Antibody design against UPF0213 protein EZJ58_4685

The antibody Fv described here covers a patch of helices, strands and loops on the bacterial UPF0213 protein EZJ58_4685, a surface that mixes hydrophobic side chains with charged ones. All structures and binding outcomes here are computed predictions, not measurements.

Target sequence: MSTSWYLYLIRTGDGILYTGITTDVTRRLRQHERGVGAKALRGRGPLTLVFHCPAGDRSNALQWEYRIKQLTHGQKEQLVSAPVSALEDMWSSVFPRRA

Starting design: VH: QVQLVQSGAEVKKPGSSVKVSCKASGGSYYNFTIGWVRQAPGQGLEWVGSVDVQSGTANYARKFQGRVTITADKSSNIAYMELTSLRFEDTAVYYCARIRVLYTVKNLGDLGLILLVWGQGTTVTVSS VL: QSALTQPPSASGSPGQSVTISCTGTYNNIGRYNFVSWYQQHAGKVPKLMIFEVKYRPSGVPDRFSGSKSGNTASLTVSGLQAEDEADYYCSSSGEDPGILVFGGGTKLTVL

Modelled complex:
Amino acid sequence: MSTSWYLYLIRTGDGILYTGITTDVTRRLRQHERGVGAKALRGRGPLTLVFHCPAGDRSNALQWEYRIKQLTHGQKEQLVSAPVSALEDMWSSVFPRRA
Amino acid sequence: QVQLVQSGAEVKKPGSSVKVSCKASGGSYYNFTIGWVRQAPGQGLEWVGSVDVQSGTANYARKFQGRVTITADKSSNIAYMELTSLRFEDTAVYYCARIRVLYTVKNLGDLGLILLVWGQGTTVTVSS
Amino acid sequence: QSALTQPPSASGSPGQSVTISCTGTYNNIGRYNFVSWYQQHAGKVPKLMIFEVKYRPSGVPDRFSGSKSGNTASLTVSGLQAEDEADYYCSSSGEDPGILVFGGGTKLTVL
């Protein structure tokens, strides 16, 4: 049985949206809170988990993380505010026309 | 896009119970919390409780503890709120809502709740 | 019991700005950024207007803005229009885990 991965977004105290992936959201958030997680989050508290969803296996999670990191801040805010159930629905909502 | 469709109006006698359903369409309940809010005639909004669809864990406002049960059926995309020992003051419109949960990273127990999508409401009238 | 206090009514003329307050405690407003605002037209379902104190969902006009100072959150409606006439409710975390509290609501009248 393959390990399940999750994609998540954290809002920093100064309003930035950080994108990450993990197999254990609770453990990863504690690492960020303790300052032993992502360097980009250090000193930018308080940190709020504003979104998470299943992202499948490691390969799929990495692909989704890459795609989300390419979004503008405004596009990330659309994901956080949108009433969607899966990342594909959110992706289509953010990019309604596809080549 | 997710839409929430609730069951129809109910007229109930005091002491009986009511079970209101809330069906999600255009999506699934995975990674959702479904909450319930009521509004008595001419009154404001009042929180009833919620259920995490994935785990089945529910939280109830103290006022309703012991009288309310909130459940979800993942396979049918339906959430339910059952209220027992009905009283005249339970007369209200009952709304379901899809909730995005916010967690502080520091505590993970301090929860923000955002009611993103609301159902149309179900009128429950308690009358003798 | 509501732990959040809103004025029962507010009013303004078209084109003006109106601010609706929502006052609570450190634990339910001041400490975290979990304030939301909901608009409810008469006979209609509520609609999310503001989340996390100041962010607008897609489709909400930018004349709706939110802020917080200390234990008081505020909703400001600028460029007031007739369709803004509605009841407005703030919400935030309750003191119990996973529990939401609402303000008592403010009836906004457009004169």

Binder residues are marked HC (heavy chain) or LC (light chain) and numbered sequentially along each chain; unmarked residues belong to the target. Initially, CDR-H3 makes most of the contacts, including hydrogen bonds from HC Arg100 to the backbone of Leu79, Val80 and Ala82. Each mutant is built on and compared with the working design, the best so far.

Should I prioritize LC E52D when choosing which binders to make?

Result: No, predicted binding falls sharply. LC Glu52, in CDR-L2, packs against Arg11 and forms a salt bridge with it, whereas the mutant has no reliable pose. Aspartate keeps the charge but is one carbon shorter, so reach may matter.

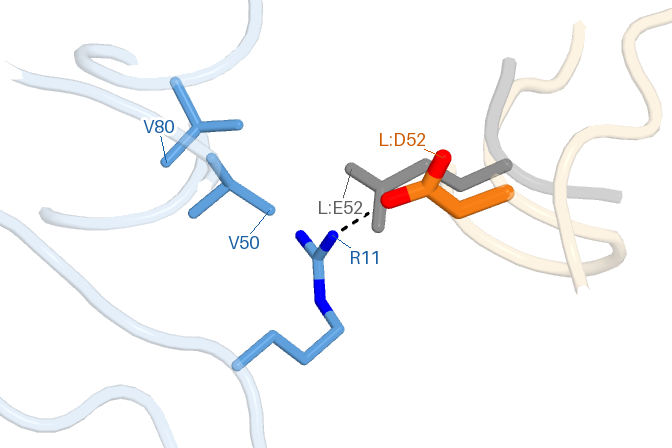
LC E52D near Arg11, Val50 and Val80, with the old side chain gray, the new one orange and target residues blue. Dashes in these pictures mark polar contacts in a single prediction; the description keeps to bonds found in a majority of the models.

In your opinion, do HC F32R and LC Y55I together push affinity up or down?

Result: Far down, by prediction. HC Phe32 in CDR-H1 only grazes Ser85, while LC Tyr55 in CDR-L2 rests against Arg11 and Glu77. The mutant cannot be placed with confidence. Losing the tyrosine ring could be costly, but the two swaps cannot be separated.

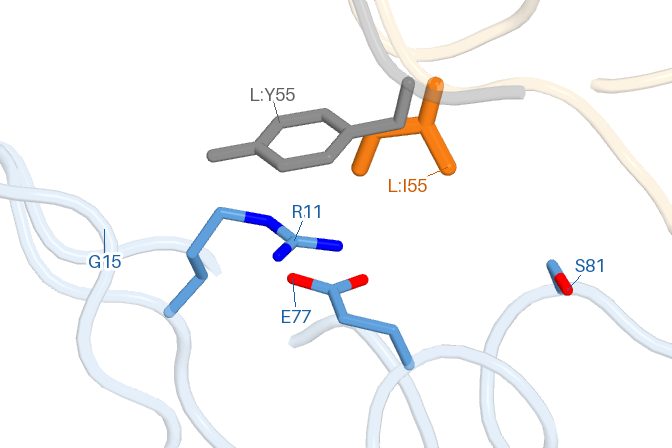
LC Y55I with Arg11, Gly15, Glu77 and Ser81.

In which direction does combining LC F51D with LC E52T push binding?

Result: Downward in the model. The pair removes both the packing of framework residue LC Phe51 against Ser81 and the charge that pairs with Arg11. No dependable pose emerges, and either loss could be responsible.

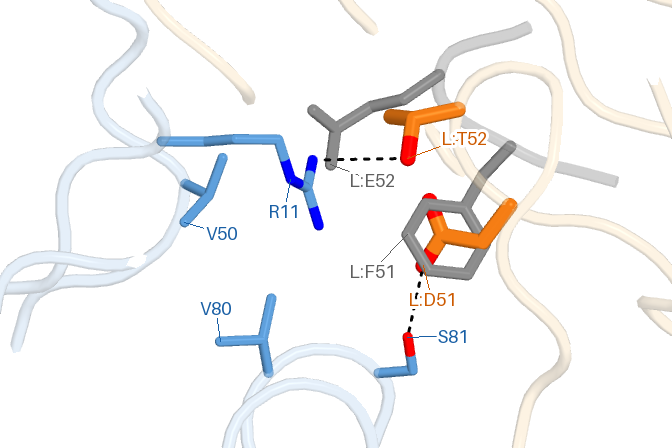
LC F51D and LC E52T with Arg11, Val50, Val80 and Ser81.

Is it true that HC L102P with HC Y103G would leave binding unaffected?

Result: No, predicted binding drops steeply. In CDR-H3, HC Leu102 lies against Val50, and HC Tyr103 contacts Leu49 and His52 while hydrogen bonding backbone to backbone with Leu49. The mutant's placement is uncertain. Rigid proline beside flexible glycine may disrupt this pairing with the target's strand.

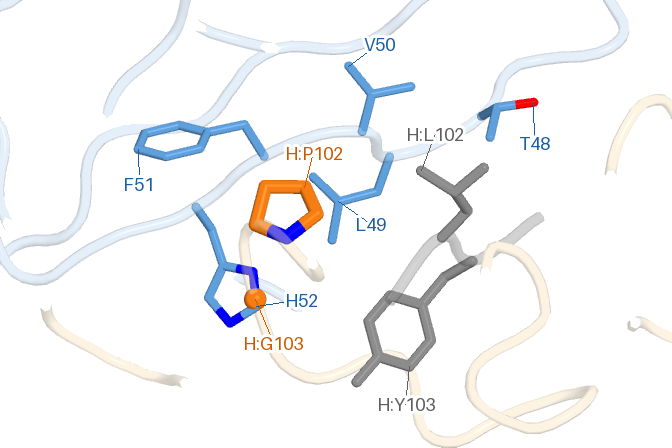
HC L102P and HC Y103G laid onto the earlier design's pose, beside Leu49, Val50 and His52.

Does HC V101L deserve priority?

Result: Not particularly; predicted binding is about the same. This CDR-H3 residue brushes Leu49 as valine, and also Val50 as leucine. Elsewhere, HC Val2, HC Ser28 and HC Tyr30 gain contacts, while HC Arg100 loses its bond to Leu79, with no clear net benefit.

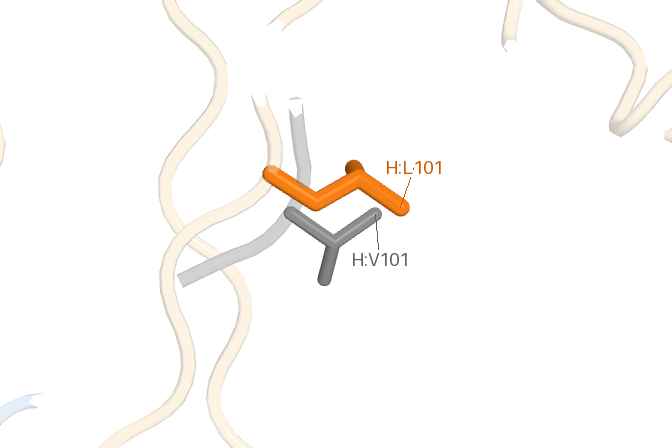
HC V101L, with no target residue close enough to draw.

Would you say HC L116R pushes affinity up or down?

Result: Down, the model suggests. HC Leu116 in CDR-H3 sits against Ser81 and Pro83, and with arginine the pose is no longer trustworthy. A long, charged side chain probably suits this uncharged spot poorly.

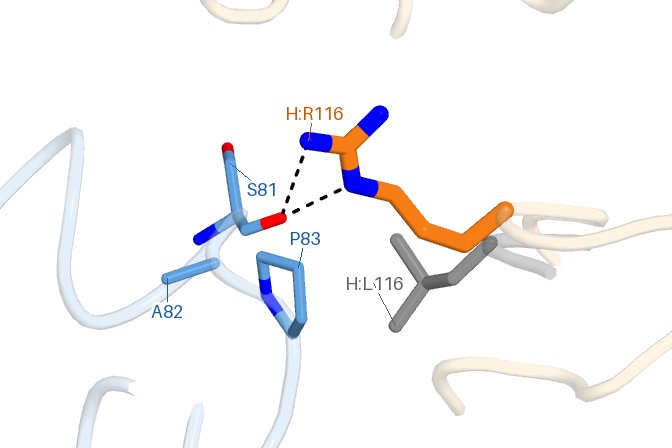
HC L116R with Ser81, Ala82 and Pro83.

Which way does HC G27S move binding?

Result: Nowhere; the prediction stays put. Glycine and serine both just skim Ser85 from CDR-H1, so the added hydroxyl seems to find little to do. The bond from HC Arg100 to Leu79 disappears without evident cost.

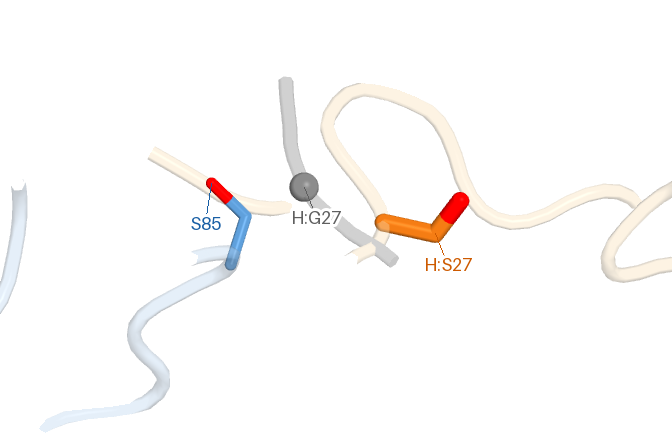
HC G27S beside Ser85.

Would LC Y55V leave binding unaffected?

Result: No, it is expected to drop. Valine replaces the ring lying against Arg11 and Glu77, and no convincing pose remains. Together with the earlier isoleucine mutant, this suggests that a short, branched side chain cannot replace tyrosine's broad face.

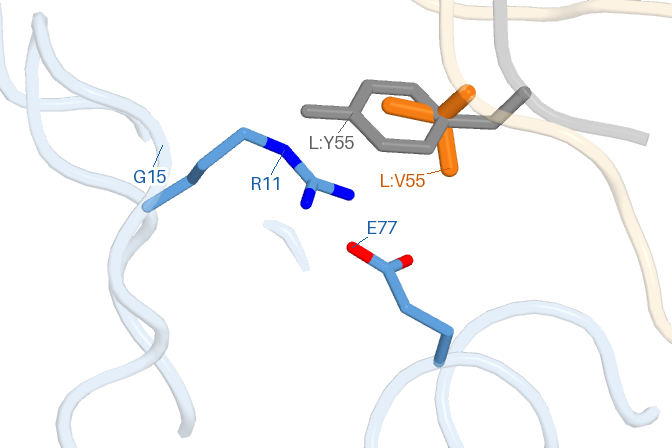
LC Y55V with Arg11, Gly15 and Glu77.

Should I put HC L102M high on the list of binders to make?

Result: Yes, predicted binding rises greatly, and this becomes the working design. Methionine contacts Val50, as leucine does. New packing appears between HC Val2 and Val84, LC Phe34 and Thr48, and LC Phe51 and Val80, while HC Arg100 lets go of Leu79 and HC Leu108 of Thr26. The flexible, unbranched side chain may let both chains settle more snugly.

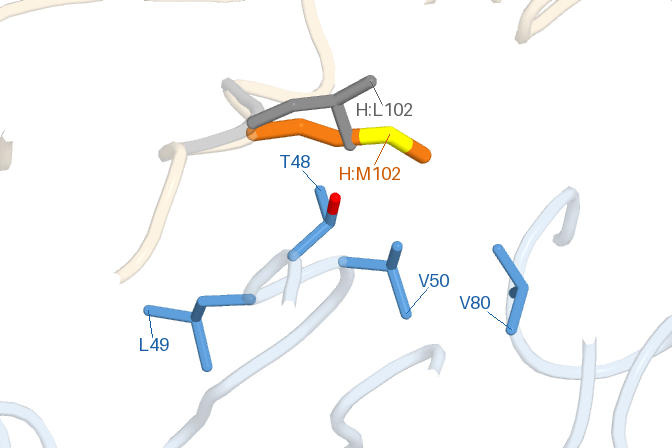
HC L102M with Thr48, Leu49, Val50 and Val80.

What is your view: do HC G26Y and LC F51H together push affinity up or down?

Result: Up, by prediction, and both swaps enter the working design. HC position 26 in CDR-H1 makes no lasting target contact either way. LC Phe51 presses on Val80 and Ser81, whereas histidine only grazes them and Arg11. HC Val2 also loses its packing on Pro83 and Val84. These contacts do not explain the gain, and neither swap can be credited alone.

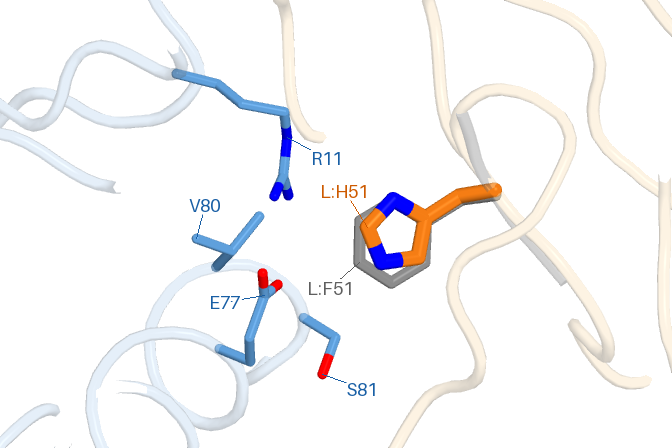
LC F51H with Arg11, Glu77, Val80 and Ser81.

In which direction do HC Y29S and HC L111P together push binding?

Result: Essentially nowhere in the model. Neither position, in CDR-H1 and CDR-H3 respectively, consistently touches the target before or after, which may explain the tolerance. HC Asn31 gains a hydrogen bond to the His52 backbone, and HC Leu108 loses contact with Leu29.

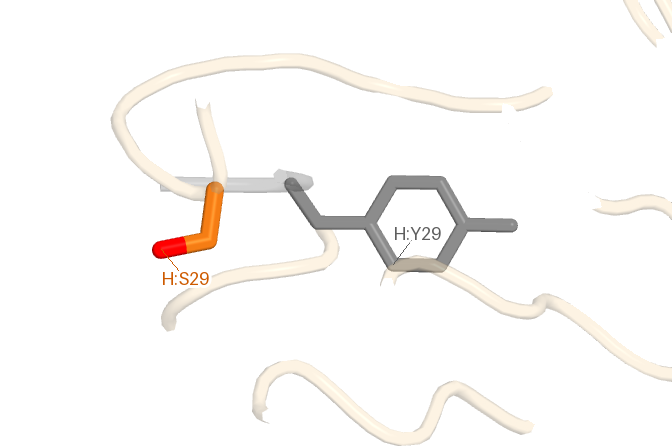
HC Y29S, with no target residue near enough to show.

Is it true that HC V101W plus HC V105D would make no difference?

Result: No, computed binding falls heavily. HC position 101 still only brushes Leu49 and Val50. HC Val105 in CDR-H3 nestles among Leu29, Glu33, Leu47 and Thr48, with a backbone hydrogen bond to Leu47. Aspartate contacts Leu29, Arg30 and Glu33, giving up Leu47 and Thr48, and HC Leu108 loses Leu29. A negative charge in a partly hydrophobic site beside Glu33 is a plausible cause, though tryptophan may contribute.

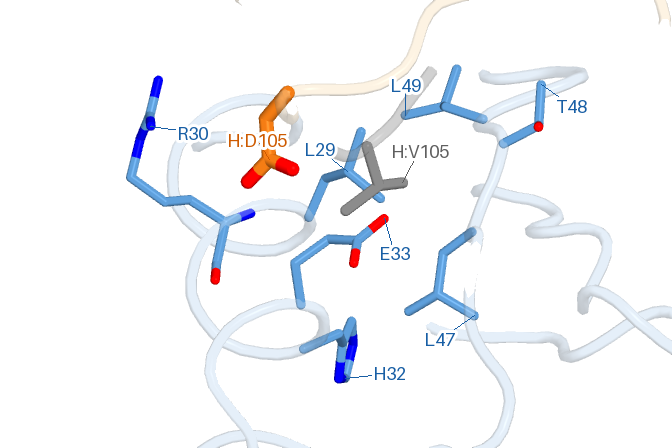
HC V105D with Leu29, Arg30, Glu33, Leu47 and Thr48.

Is HC F32I worth prioritizing?

Result: There is no particular reason; predicted binding hardly changes. Phenylalanine's faint touch on Ser85 gives way to no persistent contact, so the ring apparently adds little.

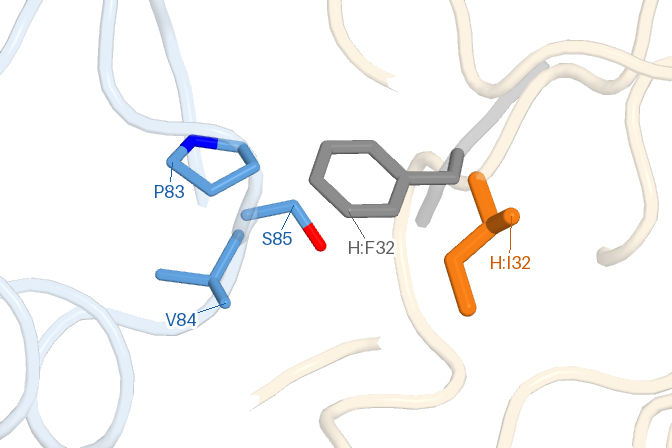
HC F32I with Pro83, Val84 and Ser85.

Do you think HC R98L pushes affinity up or down?

Result: Neither, the prediction suggests. HC Arg98, at the base of CDR-H3, hydrogen bonds to the Val84 backbone in the starting design but now only skims Pro83, Val84 and Ser85. Leucine packs against Pro83, as does HC Val2 in this mutant, without clear benefit.

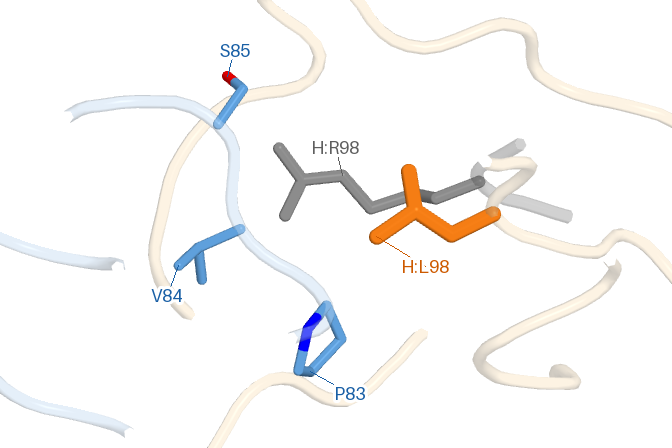
HC R98L with Pro83, Val84 and Ser85.

Where does HC Y103I send binding?

Result: It stays about level in the model. Isoleucine keeps both the packing and the backbone hydrogen bond with Leu49, suggesting that the ring is dispensable here. HC Tyr30 and HC Asn31 add hydrogen bonds to Ser85 and His52, respectively, to little effect.

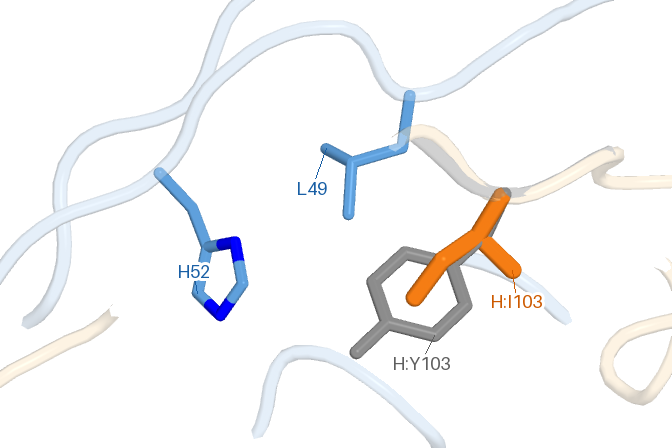
HC Y103I with Leu49 and His52.

Would HC F32I with LC E52Y leave binding as it is?

Result: No, predicted binding drops markedly. HC position 32 grazes Ser85 either way. LC Tyr52 packs on Arg11 and Thr48 and hydrogen bonds to Thr48, but the salt bridge is gone. Since HC F32I alone is neutral, LC E52Y is the likely cause.

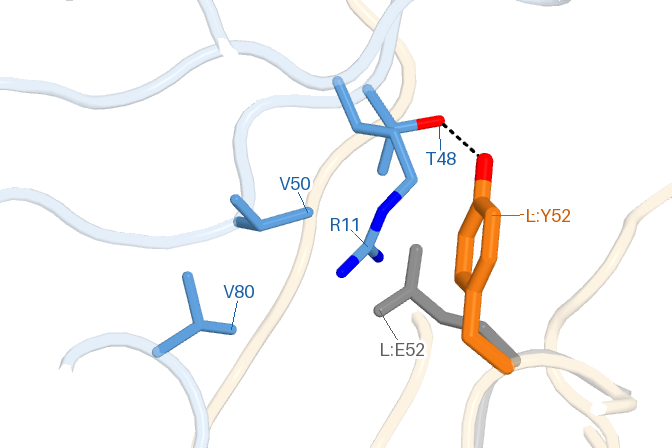
LC E52Y with Arg11, Thr48, Val50 and Val80.

The best design carries HC L102M, HC G26Y and LC F51H. Its modeled interface is confident, and its predicted binding is far better than the starting design's.

Final design: VH: QVQLVQSGAEVKKPGSSVKVSCKASYGSYYNFTIGWVRQAPGQGLEWVGSVDVQSGTANYARKFQGRVTITADKSSNIAYMELTSLRFEDTAVYYCARIRVMYTVKNLGDLGLILLVWGQGTTVTVSS VL: QSALTQPPSASGSPGQSVTISCTGTYNNIGRYNFVSWYQQHAGKVPKLMIHEVKYRPSGVPDRFSGSKSGNTASLTVSGLQAEDEADYYCSSSGEDPGILVFGGGTKLTVL

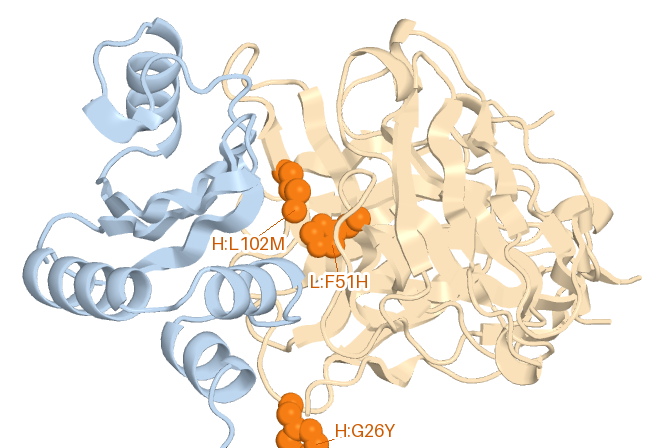
The whole final complex, with the target pale blue, the binder pale orange and side chains that differ from the start as orange spheres.

What does this target want from a binder? The predictions favor a CDR-H3 that pairs backbone to backbone with Leu49 and Leu47 through HC positions 103 and 105. They favor methionine at HC 102 against Val50, tyrosine or isoleucine at HC 103, valine at HC 105 and leucine at HC 116. HC Arg100 bonds to the backbone of Leu79, Val80 and Ala82 in the final model, although no swap tests it. In the light chain, they favor LC Glu52, with both the charge and the reach for Arg11, and the ring of LC Tyr55 against Arg11 and Glu77. HC Tyr26 and LC His51 are supported only as a pair.

The predictions argue against shortening or neutralizing LC Glu52, trimming LC Tyr55 or putting arginine at HC 116. They also disfavor proline with glycine at HC 102 and 103, and tryptophan at HC 101 with aspartate at HC 105.